Side-chain substitutions in a minibinder against CtrA

The surface this binder covers on CtrA, a bacterial cell cycle response regulator, combines helices rich in arginine and lysine with loops that expose aromatic rings and backbone groups. The binder has 86 residues and meets this surface mainly through its first and third helices. All structures and binding effects described here are inferred by computation, and none has been measured.

Target sequence: MKILVVEDERKIADIICAGLTDNGFDVTHCADGHSGYKKASEGDQDLIVLDIMLPGRDGLDILRSIRKEEIDTPVILLTARNELGDRIKGLEQGADDYLAKPFYVEELVARILALQRRHHGVRRYSLQMGALRLDCIARQAGYNDQNIDLTSREFNLLEYLMRSAGQVFSRGQILEHVWGYDFDPGTNVVDVCIKRIRKKIAAIDEAGDLKHLIESVRGTGYRIPSE

Starting binder: GLSPEEREKLNRNQTRLKRDILEDIEEQYRMEKDKGDKESAELIRKVLEKGNGRYSNEAYEIFNKAVESDEEERVKLLRELLEKVQ

A model of the two together, with the target as the first chain:
Amino acid sequence: MKILVVEDERKIADIICAGLTDNGFDVTHCADGHSGYKKASEGDQDLIVLDIMLPGRDGLDILRSIRKEEIDTPVILLTARNELGDRIKGLEQGADDYLAKPFYVEELVARILALQRRHHGVRRYSLQMGALRLDCIARQAGYNDQNIDLTSREFNLLEYLMRSAGQVFSRGQILEHVWGYDFDPGTNVVDVCIKRIRKKIAAIDEAGDLKHLIESVRGTGYRIPSE
Amino acid sequence: GLSPEEREKLNRNQTRLKRDILEDIEEQYRMEKDKGDKESAELIRKVLEKGNGRYSNEAYEIFNKAVESDEEERVKLLRELLEKVQ
């Protein structure tokens, strides 16, 4: 798997590149925005790790430009800590994920692997269940002609269940694959996320066609039926 | 009692959870703003500023209940949350 890392800070770049190489990735590193944009535009990378703050060309501007060129390579943005505006702008411009500095390299690897699993499954850029549709490139959910505004986590969870329709997933499996957790967070993030998805669908599903889309399987977990 | 390795893993796990909670609240801010619910959006913005990335599980439970609620109850719960965050 070929990963482009665009990061100007030598110490951070060294840590990222070493950690990714140790995990079996083929890493190309660019230390400035101009070279990063040029390499990203070639379209031969499987994923891009992109710092927002770069000399030459701003990382958000790079992201906007490659999306305009219809380059759909998954992008994880590296952001400055606690910069709300930059995170919102990144998501609006088509970033697939983001990670605030400082971070442990394990966190970055987990996010890369989660994106890899989504992109290396059956290559379906559109998922559909009745009138419900997911556009997995634009990361937009819709029911008939209406958009459903899902958080990134809600979208990832719904996508995960839809790609494996019929399969029951435990809360632990969902935590591992959607959150990347190998620990108990001490809060019901899975149940909350499921409840939010159900409520948003119910608000636009006047006919009730999707009222049983996500089934609770007592004592086991959740599934979307294959029917 | 924890070994240095166990303590470092616990610290990493707590950091990841804290980050994910913050990101969820930030995304809800965007959603309320985009929806035109200015009162909910402003209250969430204040929660983000006052909480400074440190939300107890109890605070997050109040936030989740607010997100699940109708506009009137959501505003009430967000005001309660704002009084409880540091």

Each variant is built on and compared with the template, meaning the best design so far.

1. E68R changes a helix 3 glutamate that lies against target K195, forms a salt bridge with it and makes a backbone hydrogen bond to K199. Predicted affinity is far lower. The variant has no reliable placement on the target, plausibly because a positive charge now faces a lysine-rich patch.

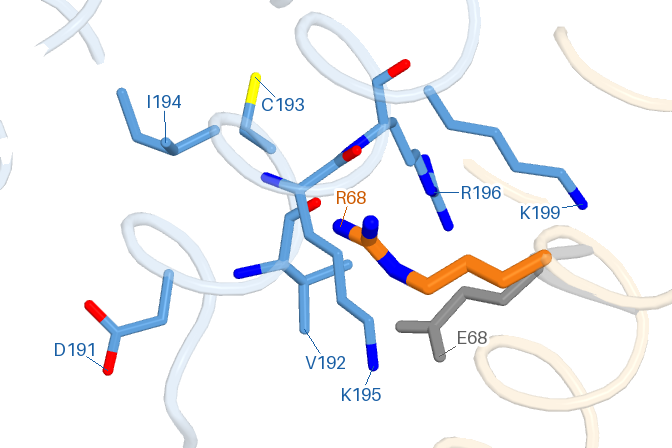
E68R overlaid on the earlier pose near target K195, R196 and K199, with the old side chain gray, the new one orange and target residues blue. Each close-up shows one of several predicted models, with close polar atoms joined by dashes; the text follows the consensus of the predictions, so the two can differ.

2. D20E lengthens a helix 1 aspartate that pairs with target R111 and R153 and hydrogen bonds to Y181. The variant ranks far worse, and its binding mode is uncertain. Since the charge is preserved, the likely problem is geometry: an extra methylene may carry the carboxylate past its partners.

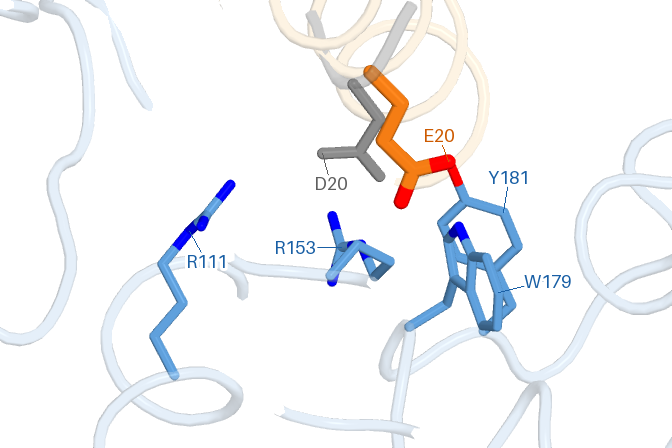
D20E overlaid on the earlier pose, with target R111, R153, W179 and Y181.

3. E61R reverses the charge of a helix 3 residue that has no consistent contact with the target. Predicted binding is reduced. The arginine finds no steady partner either, so direct contacts do not explain the result, although longer-range repulsion from the basic surface is possible.

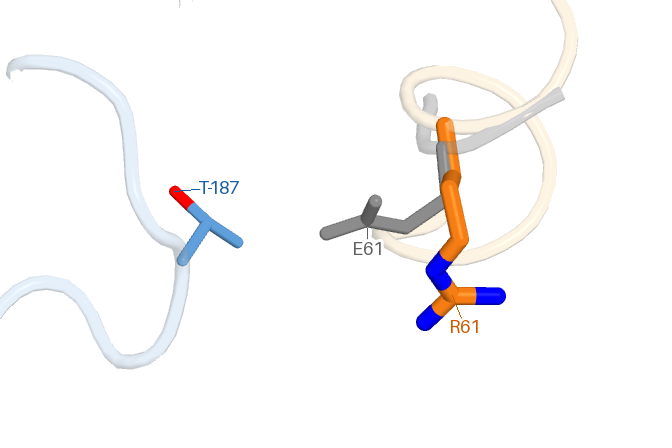
E61R beside target T187.

4. E23Y+E27Y replaces two helix 1 glutamates. E23 rests on target Y98 and pairs with R111, while E27 fits against T151 and S152, hydrogen bonding to the serine's backbone and side chain. This is expected to be a much weaker binder. No dependable complex emerges. Bulky rings probably cannot reproduce the carboxylate interactions, but either substitution could be responsible.

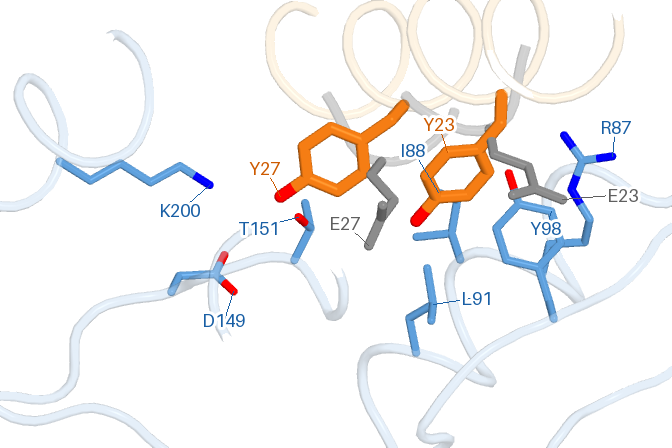
E23Y+E27Y, with target residues including Y98, D149 and T151.

5. V67M puts a longer, flexible side chain where a helix 3 valine leans on target R196. Predicted binding is essentially unchanged, and the template keeps valine. Methionine only grazes R196 and K199, suggesting that its extra reach adds no useful packing.

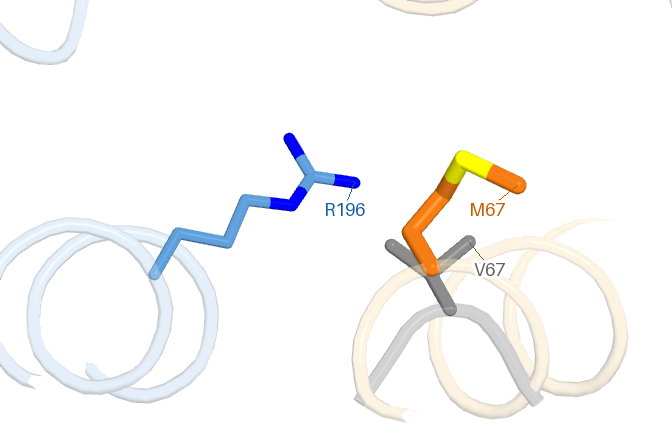
V67M next to target R196.

6. D24Y+E27I removes two helix 1 acids, one salt-bridged to target R196 and the other hydrogen bonded to S152. The variant is far inferior by the score and cannot be placed with confidence. Losing these polar anchors is a reasonable explanation, though their separate contributions are unknown.

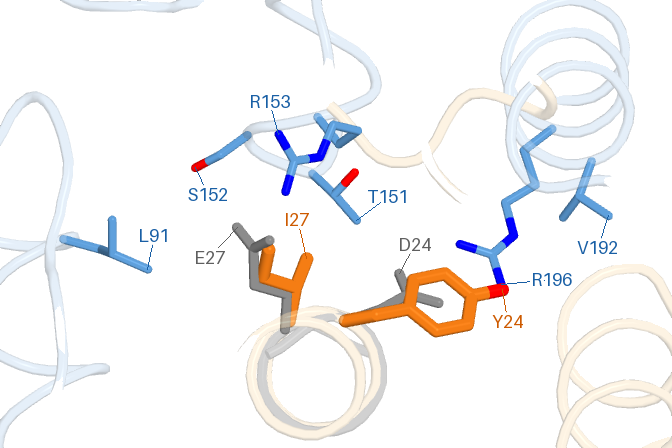
D24Y+E27I overlaid on the earlier pose near target T151, S152, R153 and R196.

7. R16Y replaces a helix 1 arginine that contacts target E107 and hydrogen bonds to the backbone of G180. Predicted affinity is lower. The tyrosine merely brushes target Y181 and F183. Binder R12 also loses its salt bridge to E106, and binder R19 its hydrogen bonds to the A100 and P102 backbones. A flexible hydrogen bond donor seems to suit this spot better than a ring.

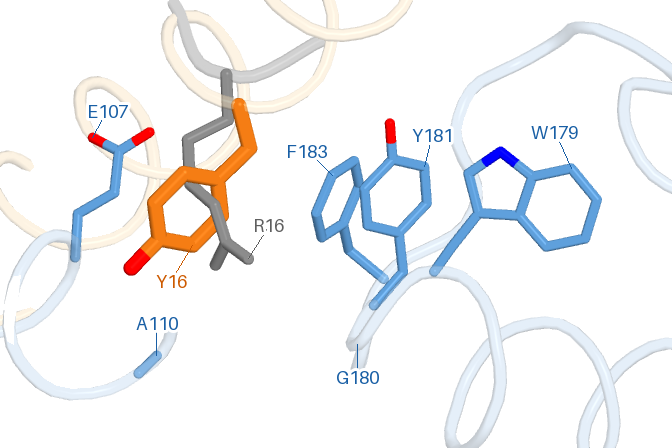
R16Y among target E107, G180, Y181 and F183.

8. R19Q+N57L alters both contact helices. On helix 1, R19 touches target L99, bonds to the A100 and P102 backbones and pairs with E107. On helix 3, N57 hydrogen bonds to the backbone of target G186. Predicted binding is improved, and this becomes the template. L57 settles against G186 and T187, whereas Q19 has no lasting contact. The salt bridges from binder R12 and E26 to target E106 and R87 also disappear. Nonpolar packing on the loop may outweigh these losses, but neither substitution is tested alone.

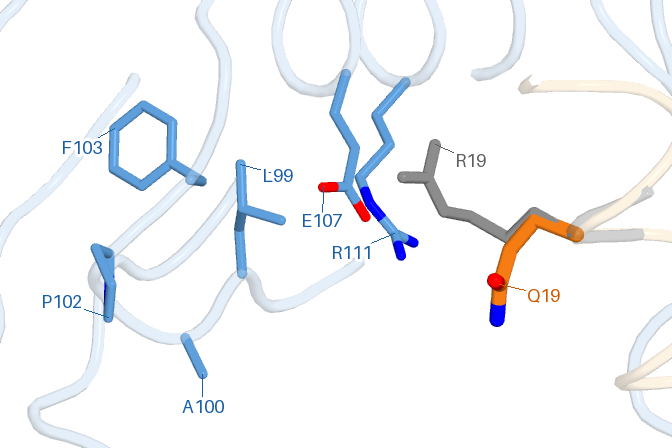
R19Q with target L99, A100, P102 and E107.

9. L17N+F63Y makes two hydrophobic residues more polar. L17 on helix 1 sits against target Y181 and P185, and F63 on helix 3 lightly touches R196. The variant ranks far worse, with no trustworthy bound arrangement. Asparagine is probably a poor partner for the tyrosine and proline rings, although the new hydroxyl at binder position 63 could also disturb the fold.

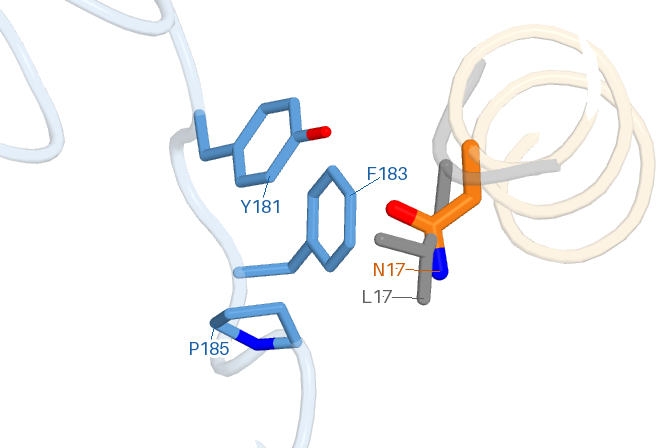
L17N overlaid on the earlier pose, with target Y181, F183 and P185.

10. E8D+L17S shortens a helix 1 glutamate that has no regular target contact in this template and again replaces the leucine facing target Y181 and P185. Predicted affinity is much lower, and the binder's position is unresolved. Two different pairs with a polar residue at 17 now fare alike, which points to lost hydrophobic packing without isolating it.

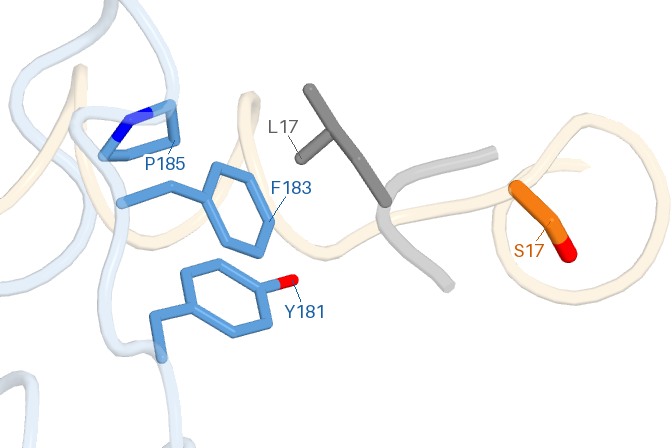
L17S overlaid on the earlier pose beside target Y181, F183 and P185.

11. N13A+N64D changes a helix 1 asparagine lying on target F183 and a helix 3 asparagine that touches V192 and hydrogen bonds to R196. Predicted binding is greatly reduced. The new contacts look attractive: A13 meets F183 and P185, and D64 keeps V192 while forming salt bridges with K195 and R196. However, the binder shifts, bringing its E6, K9 and L10 onto F183, while its K9 loses target D182 and its L57 leaves G186. The rearrangement may cost more than the new contacts provide.

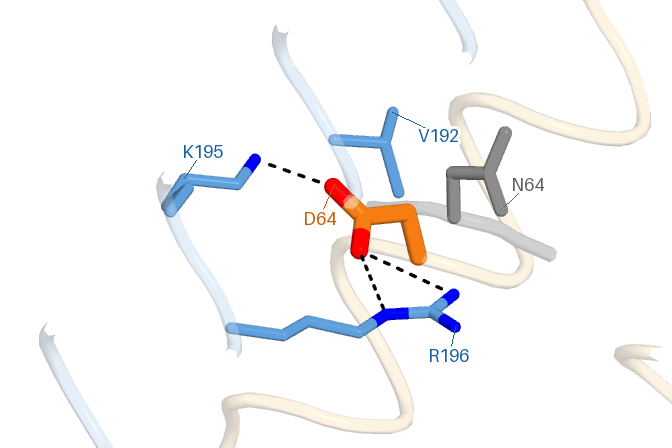
N64D with target V192, K195 and R196.

12. R12M+Q28E changes two marginal contacts on helix 1, where R12 just reaches target E106 and Q28 skims T151, E154 and R196. The result is inferior by the score. M12 has no stable partner, and E28 pairs with R196 and K199 in a shifted pose. Binder D24 gains contacts with V192 and R196, but binder M31 leaves D149 and L150. Binder E27 also loses its bond to the S152 backbone and approaches the like-charged E154. Again, new salt bridges seem to come at the expense of existing interactions.

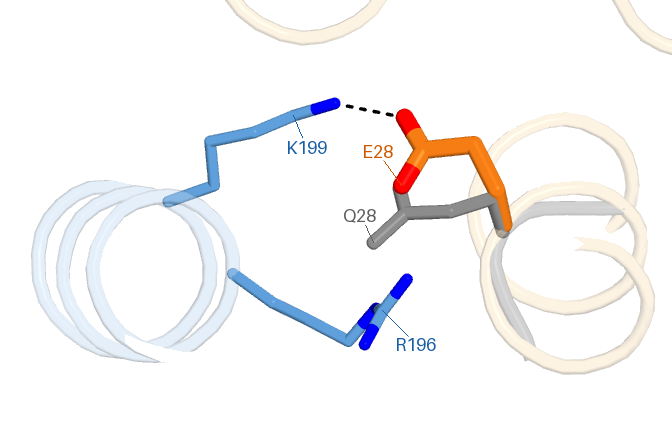
Q28E near target R196 and K199, with the old binder overlaid on the new pose.

13. Q28N shortens that same glutamine, which lightly contacts target T151, E154 and R196. The variant is expected to be a stronger binder and is carried forward. N28 still brushes T151 and R196 but no longer E154. A smaller neutral amide may fit more easily, though the contacts offer little explanation.

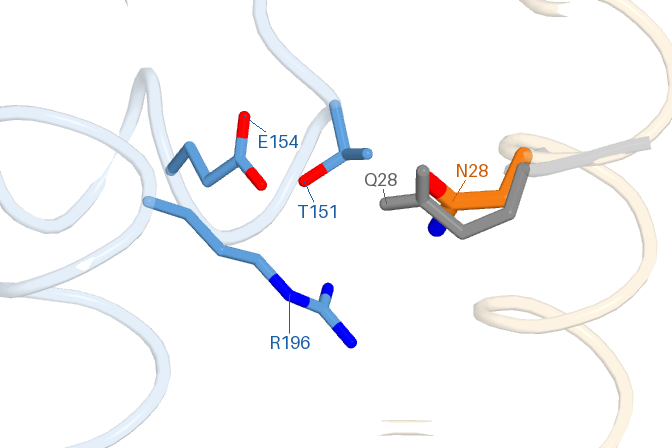
Q28N with target T151, E154 and R196.

14. K9L+E68Q neutralizes two salt-bridging residues: K9 on helix 1 pairs with target D182, and E68 on helix 3 with K195. Predicted affinity is far lower. The binder moves, leaving L9 without a steady contact, while Q68 lies against R196 and retains the backbone hydrogen bond to K199. Either lost charge pair, or the movement itself, could account for the drop.

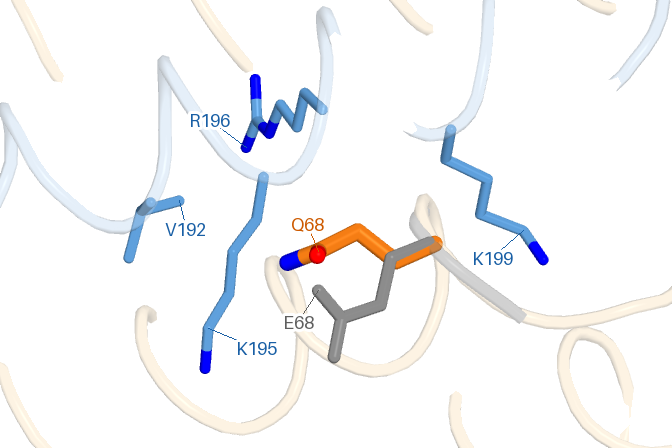
E68Q near target K195, R196 and K199, with the old binder overlaid on the new pose.

15. M31I introduces a branched side chain where a helix 1 methionine covers target D149, L150 and T151. It ranks about the same, so the template stays. I31 keeps D149 and T151 but not L150, which suggests that reaching L150 matters little.

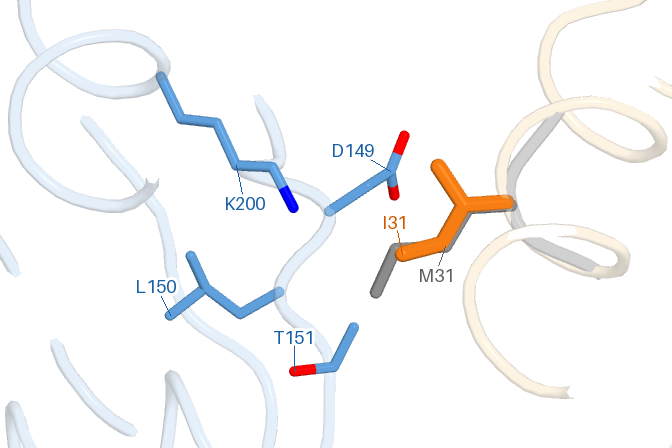
M31I beside target D149, L150 and T151, with the old binder overlaid on the new pose.

16. D20N keeps the size but removes the charge of the aspartate that pairs with target R153 and hydrogen bonds to Y181. Predicted binding is reduced. N20 hydrogen bonds to R153, Y181 and the W179 backbone and nestles against both aromatic residues, while binder E23 picks up a salt bridge to R153. These additions apparently do not replace a charge at position 20. Together with D20E, this suggests that both length and charge matter.

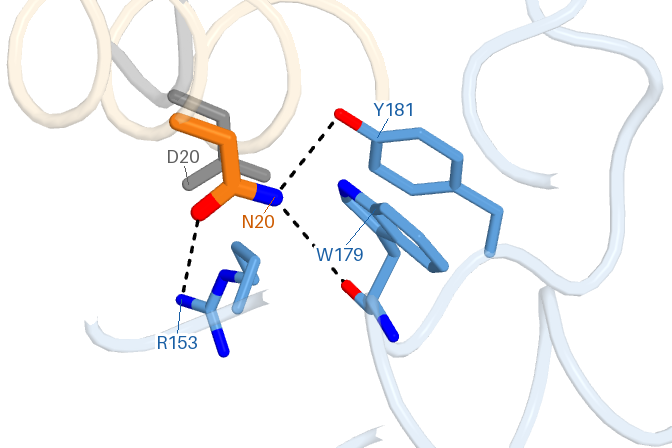
D20N with target R153, W179 and Y181.

17. M31I+E68L revisits the methionine over target D149, L150 and T151, together with the glutamate that pairs with K195 and bonds through its backbone to K199. The variant is superior by the score and becomes the template. I31 contacts D149 and T151, and L68 lies along K195 and R196. Binder E27 gains packing against S152, and binder E61 a hydrogen bond to T187. Because M31I alone is neutral on the same template, E68L probably drives the gain, alone or in combination. Leucine may suit the nonpolar stems of lysine and arginine.

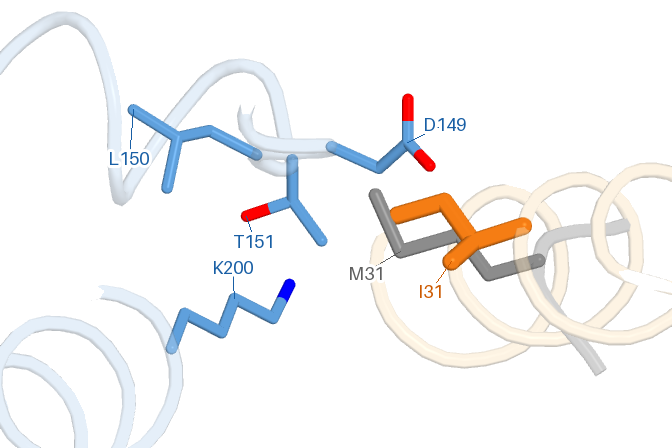
M31I with target D149, L150, T151 and K200.

18. E27K reverses the charge of the helix 1 glutamate that fits against target T151 and S152 and hydrogen bonds to the serine's backbone and hydroxyl. This is expected to be a far weaker binder, and no convincing pose is found. Lysine cannot accept those hydrogen bonds and may be repelled by nearby R153. A need for the carboxylate would also fit both earlier pairs that replace E27.

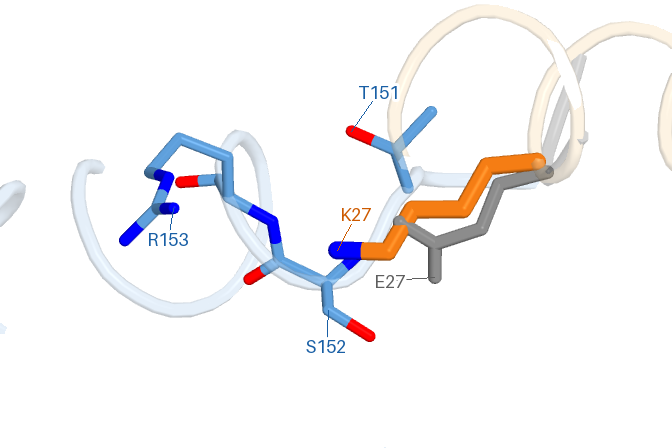
E27K overlaid on the earlier pose, with target T151, S152 and R153.

The best design overall is variant 17, which carries R19Q+Q28N+M31I+N57L+E68L. It ranks far better than the starting binder, and its interface is predicted with confidence.

Final binder: GLSPEEREKLNRNQTRLKQDILEDIEENYRIEKDKGDKESAELIRKVLEKGNGRYSLEAYEIFNKAVLSDEEERVKLLRELLEKVQ

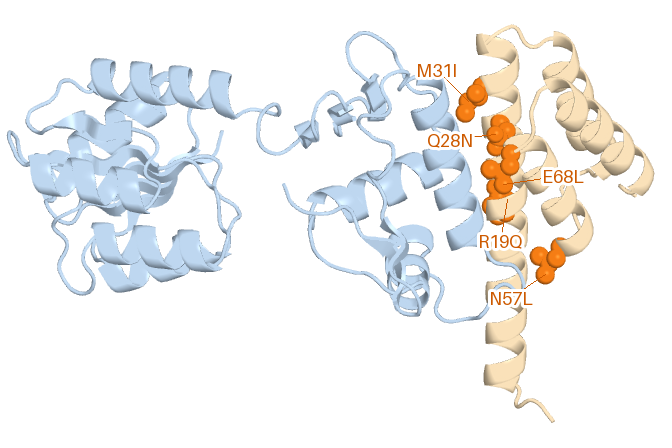
The whole final complex, with the target pale blue, the binder pale orange and side chains that differ from the start shown as orange spheres.

Against this target, the predictions favor precisely placed acids on binder helix 1: aspartate at 20 for target R153 and Y181, and glutamate at 27 for S152. Aspartate at 24 pairs with target R196, though it is never changed alone. Facing the target's aromatic loop, the preferred binder residues are arginine at 16 for backbone hydrogen bonds and, judging from paired substitutions, hydrophobic leucine at 17. Binder K9, N13 and N64 also keep their contacts in the best design, with their individual value unresolved.

Around those anchors, the predictions favor a small neutral amide at binder position 28 and leucine at 68 against target K195 and R196. Leucine at 57, by target G186, is favored together with glutamine at 19, and positions 31 and 67 each tolerate the nonpolar alternative tried. The changes to avoid are positive charge at 27, 61 or 68, a longer or neutral side chain at 20, tyrosine at 16 and probably polar residues at 17. Extra salt bridges to the basic helix deserve caution, since both variants that add them shift the binder and lower its predicted affinity.